Side-chain swaps in an antibody against a bacterial nucleotidyltransferase domain

The target is a bacterial polymerase beta nucleotidyltransferase domain-containing protein, and the binder is an antibody Fv. Every structure and binding call here comes from prediction rather than measurement.

Target sequence: MNALIKEKVGLFLERLSDNGITPEKAYIFGSYAKGIENRLSDIDIAIISSGLSNDRFKERIRLMKIAYSVDSRIEPVPFNSATFVEEDPLVWEILTTGMLL

Starting design: VH: QVQLQQSGAELVRPGTSVKVSCKASGYTFTHHAIEWIKQRPGQGLEWIGVIDLWFDEINYNEKFRVKATLTADKSSSTAYMQLSSLTSDDSAVYFCAREPLNYWGQGTLVTVSA VL: DIVMTQAAPSVPVTPGESVSISCRSSKSLLKSSGRNSLFWFLQRPGQSPQVLIYRASIRLSGVPDRFSGSGSGTAFTLRISRVEAEDVGVYYCMQSFSDPLTFGSGTRLEIK

Here is the predicted structure of the unmutated complex.
């Protein structure tokens, strides 16, 4: 994975913590994890924390406002720790094709 | 604060070249690509291309591939766009912007006059 | 290239009223992630363009909540409620789905 992307992702995780969102786990997934990205591709990041509510839409908007300050291509996908389970097809994709941070 | 400061207005003759500069400050210059946009008077916006300073990659709009040359000097945090073989159609305001167009320079007016 | 169409070159508005500005693309801007690669810009007279909305509906920090973006695929709308004098300028949509990036022709907001 591209060193600049790793640095931007690291900064994003730092800013989440600065804003009271402590990531318990984080994964890069999608095109960046698969090595098929281009300059316009989203940087898909799963954020797992017990501090995130089950309202993924509301939490996604909250995370996206923080992500914008780093790189507007960052696409955070929030999970409450309790909802990050293999029965969710998206979680299965993240666990099998993603890169743990 | 992120700032992109462009060079001043240019009055040039047809058939010559001009080089517009865009000095960046307030962020690490190589961490964000610089994009260039043309605006003719009273008209819309055209994307010229992007220079990625980390990977030293340049993507041009095919319309501008021969007309424009994008370069940068990392030591001075300055991006450049050179326009060659100028004609009256090249008279426009030219903007630099940081990828993905969320911070813009003030624009540089280029006037091509016989 | 993806063609971006703003059918109205200008829209007159009375201060305090609401207005909608339309934008259409020749190709769907919806990525497989479910996100639309669409920006809205405002260019005030004598100024550089500024981003208002990205991903069709996400307001940038500092943009008043009276600006809202909606739409998906090939049809998008910018809505401005309670229009103020400072909202005068030209509004552009732009696609970031594929290179080259392309803009609509612009819609000028005019106080009548």
């Amino acid at each position: 994975m591209n060193a600049l992307i790793k640095e931007k992702v690291g900064l994003f995780l730092e800013r989440l913590s600065d804003n009271g969102i402590t990531p318990e786990k984080a994964y890069i997934f999608g095109s960046y994890a698969k090595g098929i990205e281009n300059r316009l591709s989203d940087i898909d990041i799963a954020i797992i924390s017990s501090g995130l509510s089950n309202d993924r839409f509301k939490e996604r908007i909250r995370l996206m406002k923080i992500a914008y300050s780093v790189d507007s291509r960052i696409e955070p996908v929030p999970f409450n720790s309790a909802t990050f389970v293999e029965e969710d097809p998206l979680v299965w994709e993240i666990l099998t094709t993603g890169m743990l941070l | 604060q992120v700032q992109l400061q462009q060079s001043g207005a240019e009055l040039v003759r047809p058939g010559t070249s001009v080089k517009v500069s865009c000095k960046a400050s307030g962020y690490t210059f190589t961490h964000h690509a610089i994009e260039w946009i043309k605006q003719r008077p009273g008209q819309g916006l055209e994307w010229i291309g992007v220079i990625d300073l980390w990977f030293d990659e340049i993507n041009y709009n095919e319309k501008f591939r021969v007309k424009a040359t994008l370069t940068a000097d990392k030591s001075s945090s300055t991006a450049y766009m050179q326009l060659s073989s100028l004609t009256s159609d090249d008279s426009a305001v030219y903007f630099c912007a940081r990828e993905p167009l969320n911070y813009w320079g003030q624009g540089t007016l280029v006037t091509v006059s016989a | 290239d993806i063609v971006m169409t703003q059918a109205a070159p200008s829209v007159p508005v009375t201060p305090g009223e609401s207005v909608s500005i339309s934008c259409r693309s020749s190709k769907s801007l919806l990525k497989s992630s479910g996100r639309n690669s669409l920006f809205w810009f405002l260019q005030r007279p004598g100024q550089s363009p500024q981003v208002l909305i990205y991903r069709a509906s996400i307001r940038l920090s500092g943009v008043p909540d009276r600006f809202s973006g909606s739409g998906s695929g090939t049809a998008f709308t910018l809505r401005i409620s309670r229009v103020e004098a400072e909202d005068v300028g030209v509004y552009y949509c732009m696609q970031s789905f594929s290179d080259p990036l392309t803009f609509g022709s612009g819609t000028r907001l005019e106080i009548k």

Numbering runs sequentially along each chain. Antibody residues are labelled heavy-chain or light-chain, and all others belong to the target.

In the starting design, heavy-chain H31 and W54 rest on helical L4, H31 hydrogen-bonds through backbone to K8, and heavy-chain F55 lies against N2. The target's R39 loop sits between the chains. R39 meets heavy-chain V50 and forms salt bridges with light-chain D99 and heavy-chain E99, which also pairs with R73. Next door, L40 touches light-chain L101 and offers its backbone to light-chain K31.

Light-chain R35 and R55 both pair with E75 on a target strand, and both lie near the positive R60. Light-chain Y54 and L60 cover helical Y68, which hydrogen-bonds to heavy-chain N102. Each step is compared with the reference, meaning the best design so far.

1. Light-chain D99→S. In silico, affinity declines relative to the reference. The aspartate, in CDR-L3, forms a salt bridge with R39. Serine is shorter and neutral, so it cannot reproduce that pairing, and the variant has no dependable modelled placement on the target. The likely lesson is that R39 needs a negative partner here, and the aspartate stays.

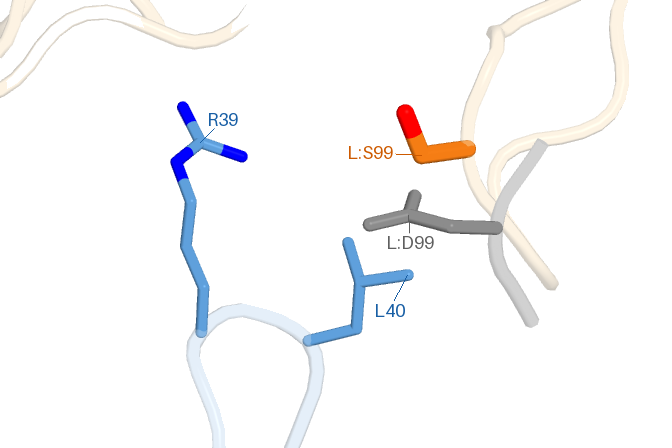
Light-chain D99→S beside target R39 and L40, with the old side chain gray, the new one orange and target residues blue. Here and below, any dashes link polar atoms that lie close in one sampled model; the text goes by what most predictions agree on, which may be fewer bonds.

2. Light-chain S98→P. The computed binding call is a loss. The serine only grazes L40, and the proline variant's position is too uncertain to read contacts from. Proline restricts the backbone and removes an amide hydrogen, so it may distort the loop that presents light-chain D99 and L101. The swap is dropped.

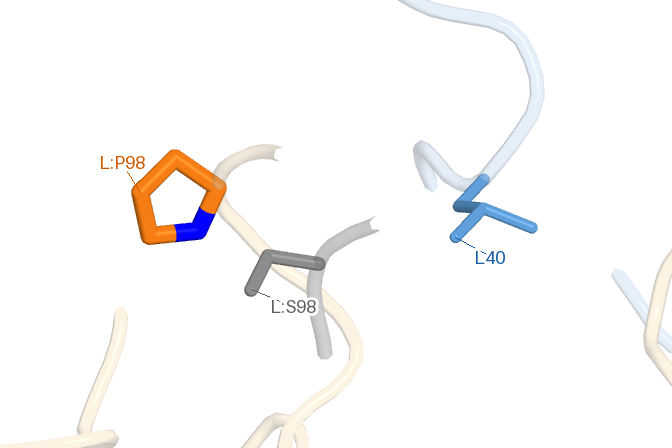
Light-chain S98→P near target L40.

3. Heavy-chain H32→E + light-chain R55→M. With this pair present, predicted binding appears diminished. The histidine lightly touches K8 and V70, while the CDR-L2 arginine pairs with E75 and hydrogen-bonds to the backbone of S72 and R73. No reliable arrangement emerges for the variant. Methionine cannot replace those polar bonds, which makes it a plausible culprit, but the two effects cannot be separated. Neither swap is kept.

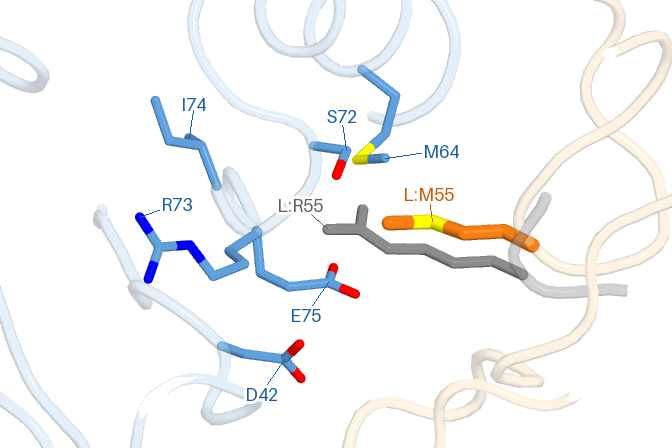
Light-chain R55→M with target D42, M64, S72, R73, I74 and E75.

4. Heavy-chain E35→K + light-chain S98→W. When these are introduced, the complex is predicted to be weaker. The glutamate sits at the edge of R39's reach, and the serine at the edge of L40's. The variant does not settle convincingly on the target. Lysine could repel R39, tryptophan could crowd the loop, or both could matter. The reference is unchanged.

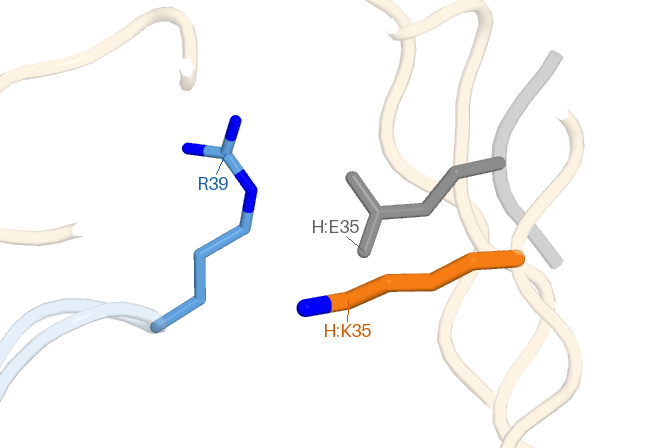
Heavy-chain E35→K near target R39.

5. Light-chain L101→I. My read on the prediction is a probable loss in affinity. The leucine nestles against L40, whereas the isoleucine variant has no trustworthy fit. These residues are equal in size and similarly hydrophobic, but isoleucine branches closer to the backbone. That suggests this contact depends on shape as well as hydrophobicity. Leucine remains.

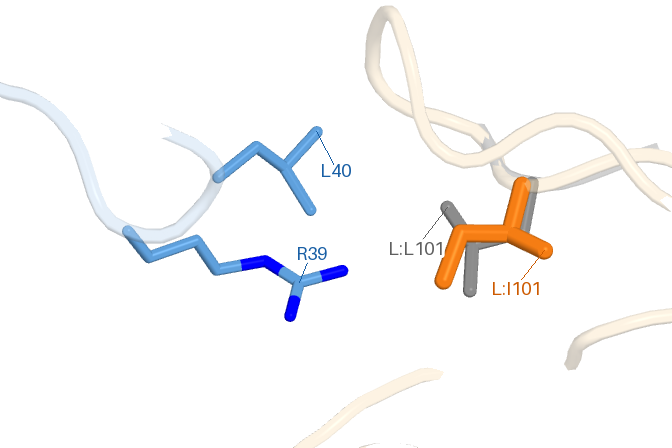
Light-chain L101→I with target R39 and L40.

6. Light-chain F97→P. The variant is expected to bind less strongly than the reference. The phenylalanine has only a marginal contact with L40, and the variant's placement is unresolved, so contacts explain little. As in step 2, proline may disturb the shape of CDR-L3, here also removing a large ring. It is not carried forward.

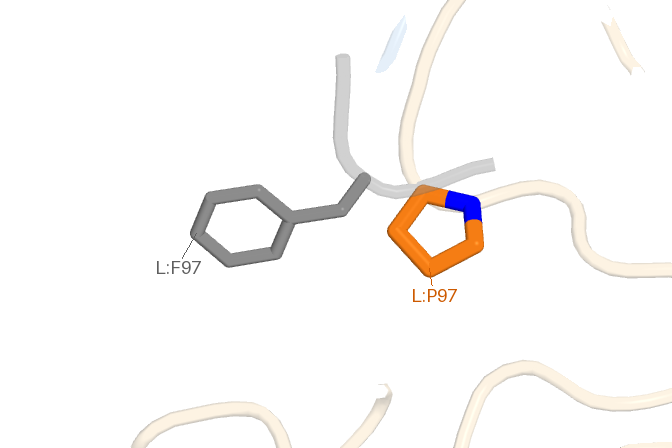
Light-chain F97→P, with no target residue close enough to be drawn.

7. Light-chain L60→A. In silico, affinity is on par with the reference. The CDR-L2 leucine lies against Y68, while alanine scarcely reaches it. Giving up this contact costs nothing evident, perhaps because light-chain Y54 also covers that ring. With no gain, the reference keeps leucine.

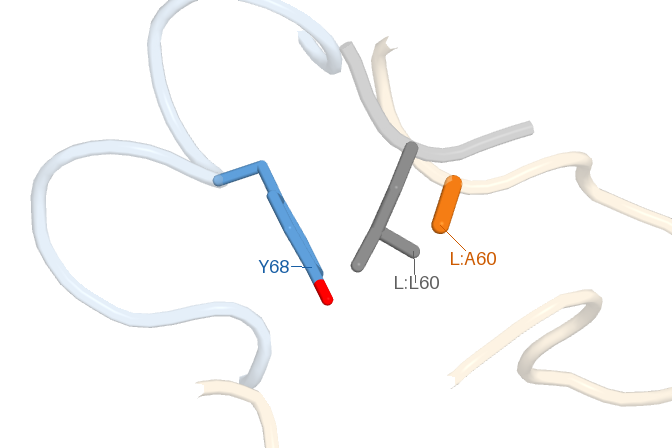
Light-chain L60→A beside target Y68.

8. Light-chain R35→S. The computed binding call is a gain. The CDR-L1 arginine presses against E75 and forms a salt bridge with it, but also brings positive charge close to R60. Serine holds E75 through a hydrogen bond without that repulsion, and light-chain Y54 gains a hydrogen bond to the M64 backbone. A small neutral group seems to suit this patch of mixed charges better, even at the price of a salt bridge. This variant becomes the reference.

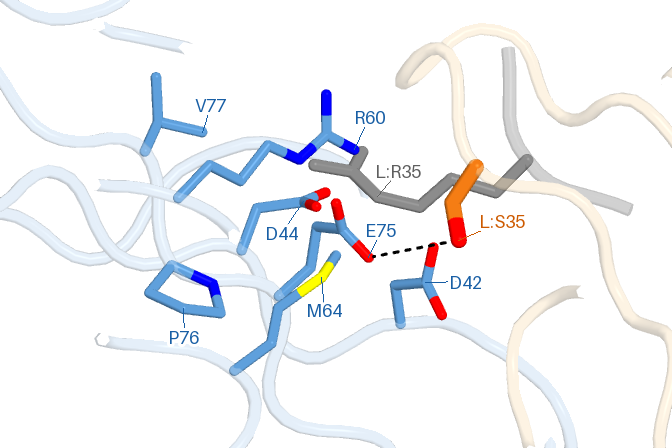
Light-chain R35→S with target D42, D44, R60, M64, E75, P76 and V77.

9. Heavy-chain F55→L + light-chain S35→A. With both present, predicted binding appears essentially unaffected. The phenylalanine's contact with N2 gives way to a leucine with no consistent partner. Alanine loses serine's hydrogen bond to E75 and only brushes D42, R60 and E75. Both swaps could be harmless, or one could offset the other. Neither is adopted at this step.

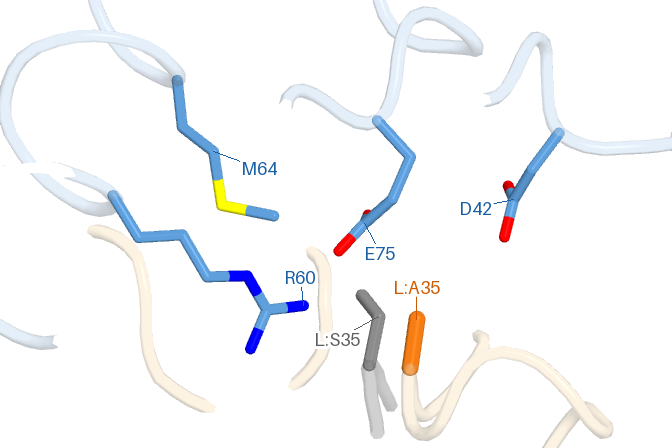
Light-chain S35→A among target D42, R60, M64 and E75.

10. Light-chain S35→H + light-chain I58→E. When these are introduced, the modelled complex is far weaker. In the reference, the serine bonds to E75 and the CDR-L2 isoleucine rests on M64. The variant cannot be placed with any certainty. Histidine may be too bulky, and glutamate puts a charge against a hydrophobic side chain, but the blame cannot be divided. Both are discarded.

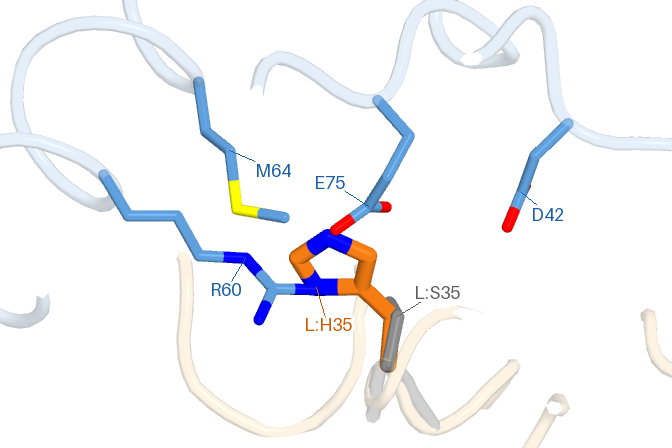
Light-chain S35→H, laid onto the earlier design's pose, with target D42, R60, M64 and E75.

11. Heavy-chain E99→R. My read on the prediction is a probable large loss in affinity. This CDR-H3 glutamate forms a salt bridge with R73, and R39 is nearby. The arginine variant finds no credible position on the target. Reversing the charge presumably turns attraction into repulsion, with added bulk besides. Glutamate stays.

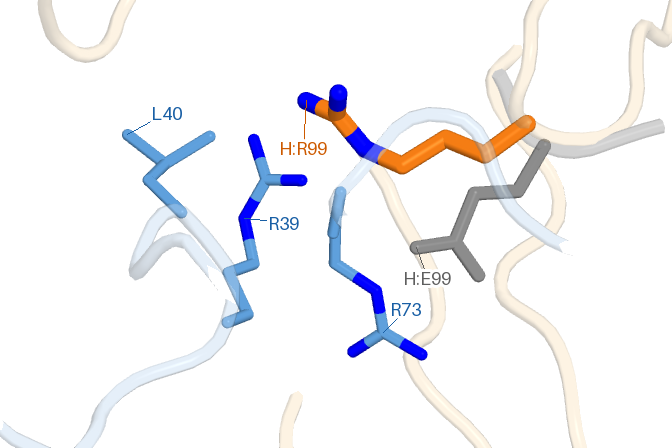
Heavy-chain E99→R with target R39, L40 and R73.

12. Light-chain S35→V. The variant is expected to bind less strongly than the reference. Serine's hydrogen bond to E75 is replaced by glancing contacts with D42, R60 and E75, and light-chain L101 loses its hold on L40. Alanine also lacks the hydroxyl and is tolerated in step 9, though alongside another swap. Valine's branched, nonpolar bulk may therefore add to the cost of the missing bond. Serine is retained.

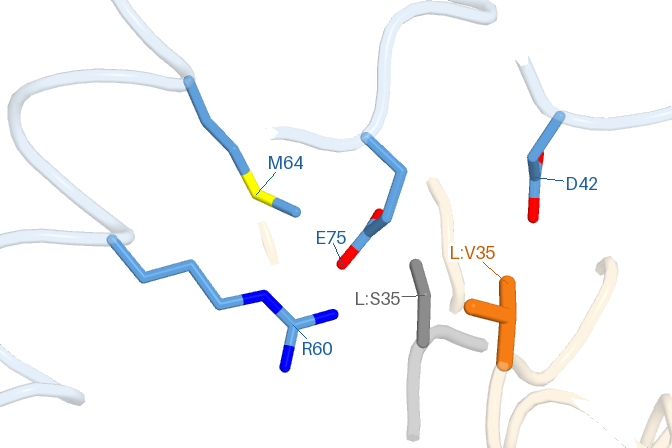
Light-chain S35→V among target D42, R60, M64 and E75.

13. Light-chain S33→Y. In silico, affinity improves greatly over the reference. This CDR-L1 serine hydrogen-bonds to D42 and touches E75. Tyrosine reaches further, settling against F29, G30, D44, L90 and E93 and hydrogen-bonding to E93. Meanwhile, light-chain S35 gains a hydrogen bond to D42, and light-chain K31 loses its salt bridge to that residue. The benefit probably comes from a ring that covers hydrophobic surface while its hydroxyl meets an acidic partner. This is the new reference.

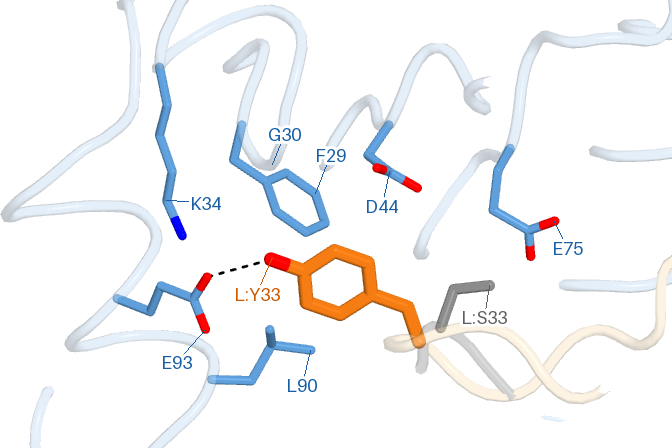
Light-chain S33→Y with target F29, G30, K34, D44, E75, L90 and E93.

14. Heavy-chain F55→L. The computed binding call is a gain. In the current setting, both residues merely skim N2 from CDR-H2. Elsewhere, salt bridges from heavy-chain E35 to R39 and heavy-chain E99 to R73 disappear, as does the bond from light-chain S35 to D42. The contacts do not explain the gain. Leucine may have offset a cost of alanine in step 9, but the background differs. The swap joins the reference.

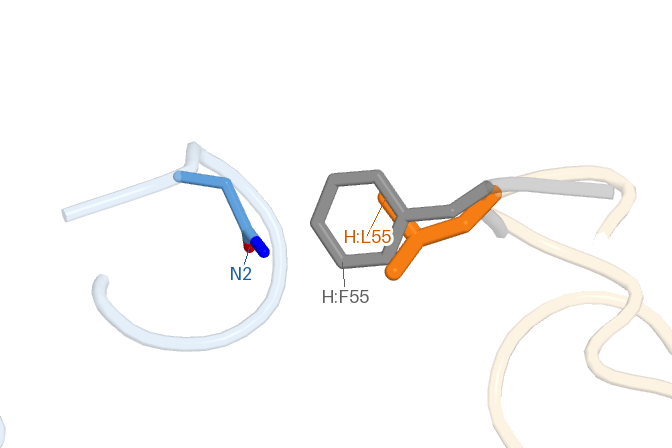
Heavy-chain F55→L near target N2.

15. Heavy-chain H32→Y + heavy-chain N102→G. With this pair present, predicted binding appears enhanced. Where the CDR-H1 histidine only grazes K8 and V70, tyrosine lies against K8 and hydrogen-bonds to the V70 backbone. In CDR-H3, glycine gives up most of asparagine's contact with Y68. Heavy-chain H31 gains a hydrogen bond to E7, and the links from heavy-chain E99 to R73 and light-chain S35 to D42 return. Tyrosine's reach and glycine's flexibility could each help, but neither is tested alone. Both are carried forward.

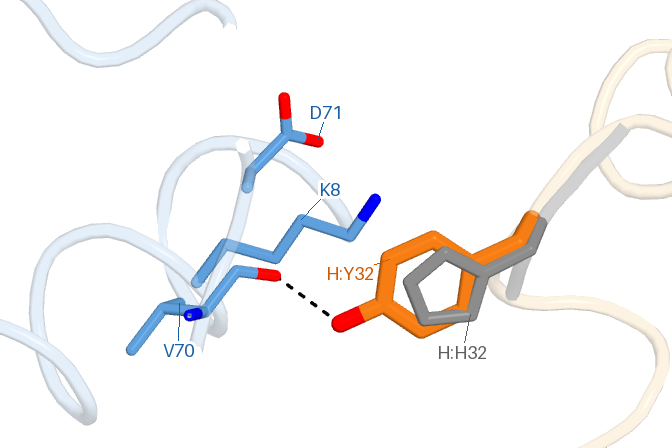
Heavy-chain H32→Y with target K8, V70 and D71.

The best design overall carries heavy-chain H32→Y + F55→L + N102→G and light-chain S33→Y + R35→S. Its interface is confidently modelled, and it is predicted to bind far better than the starting design.

Final design: VH: QVQLQQSGAELVRPGTSVKVSCKASGYTFTHYAIEWIKQRPGQGLEWIGVIDLWLDEINYNEKFRVKATLTADKSSSTAYMQLSSLTSDDSAVYFCAREPLGYWGQGTLVTVSA VL: DIVMTQAAPSVPVTPGESVSISCRSSKSLLKSYGSNSLFWFLQRPGQSPQVLIYRASIRLSGVPDRFSGSGSGTAFTLRISRVEAEDVGVYYCMQSFSDPLTFGSGTRLEIK

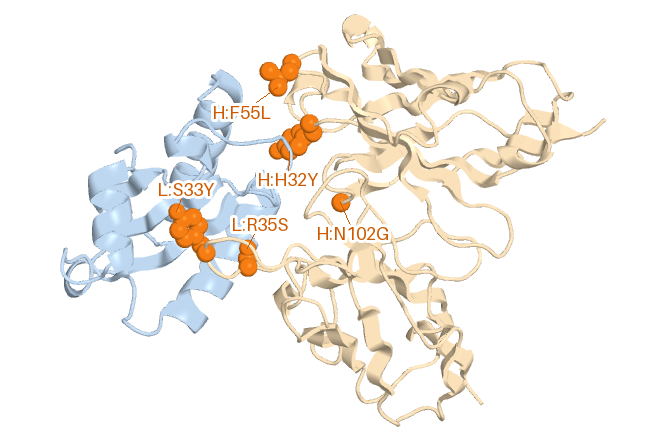
The whole final complex, with the target pale blue, the binder pale orange and side chains that differ from the start shown as orange spheres.

The predictions favor a tyrosine at light-chain 33 to cover the F29 and L90 surface and bond to E93, and a small polar residue at light-chain 35, among D42, R60 and E75. They favor keeping acids at light-chain 99 and heavy-chain 99, facing R39 and R73, and leucine at light-chain 101 against L40. Light-chain R55 beside D42 and E75, and light-chain I58 on M64, also look worth keeping, although each is changed only as part of a pair.

On the heavy chain, the predictions favor leucine at 55, and tyrosine at 32 together with glycine at 102. Light-chain 60 appears tolerant of a smaller side chain. The things to avoid are proline at light-chain 97 or 98, isoleucine at light-chain 101, arginine or valine at light-chain 35, and neutralizing or reversing the acids that face the target's arginines.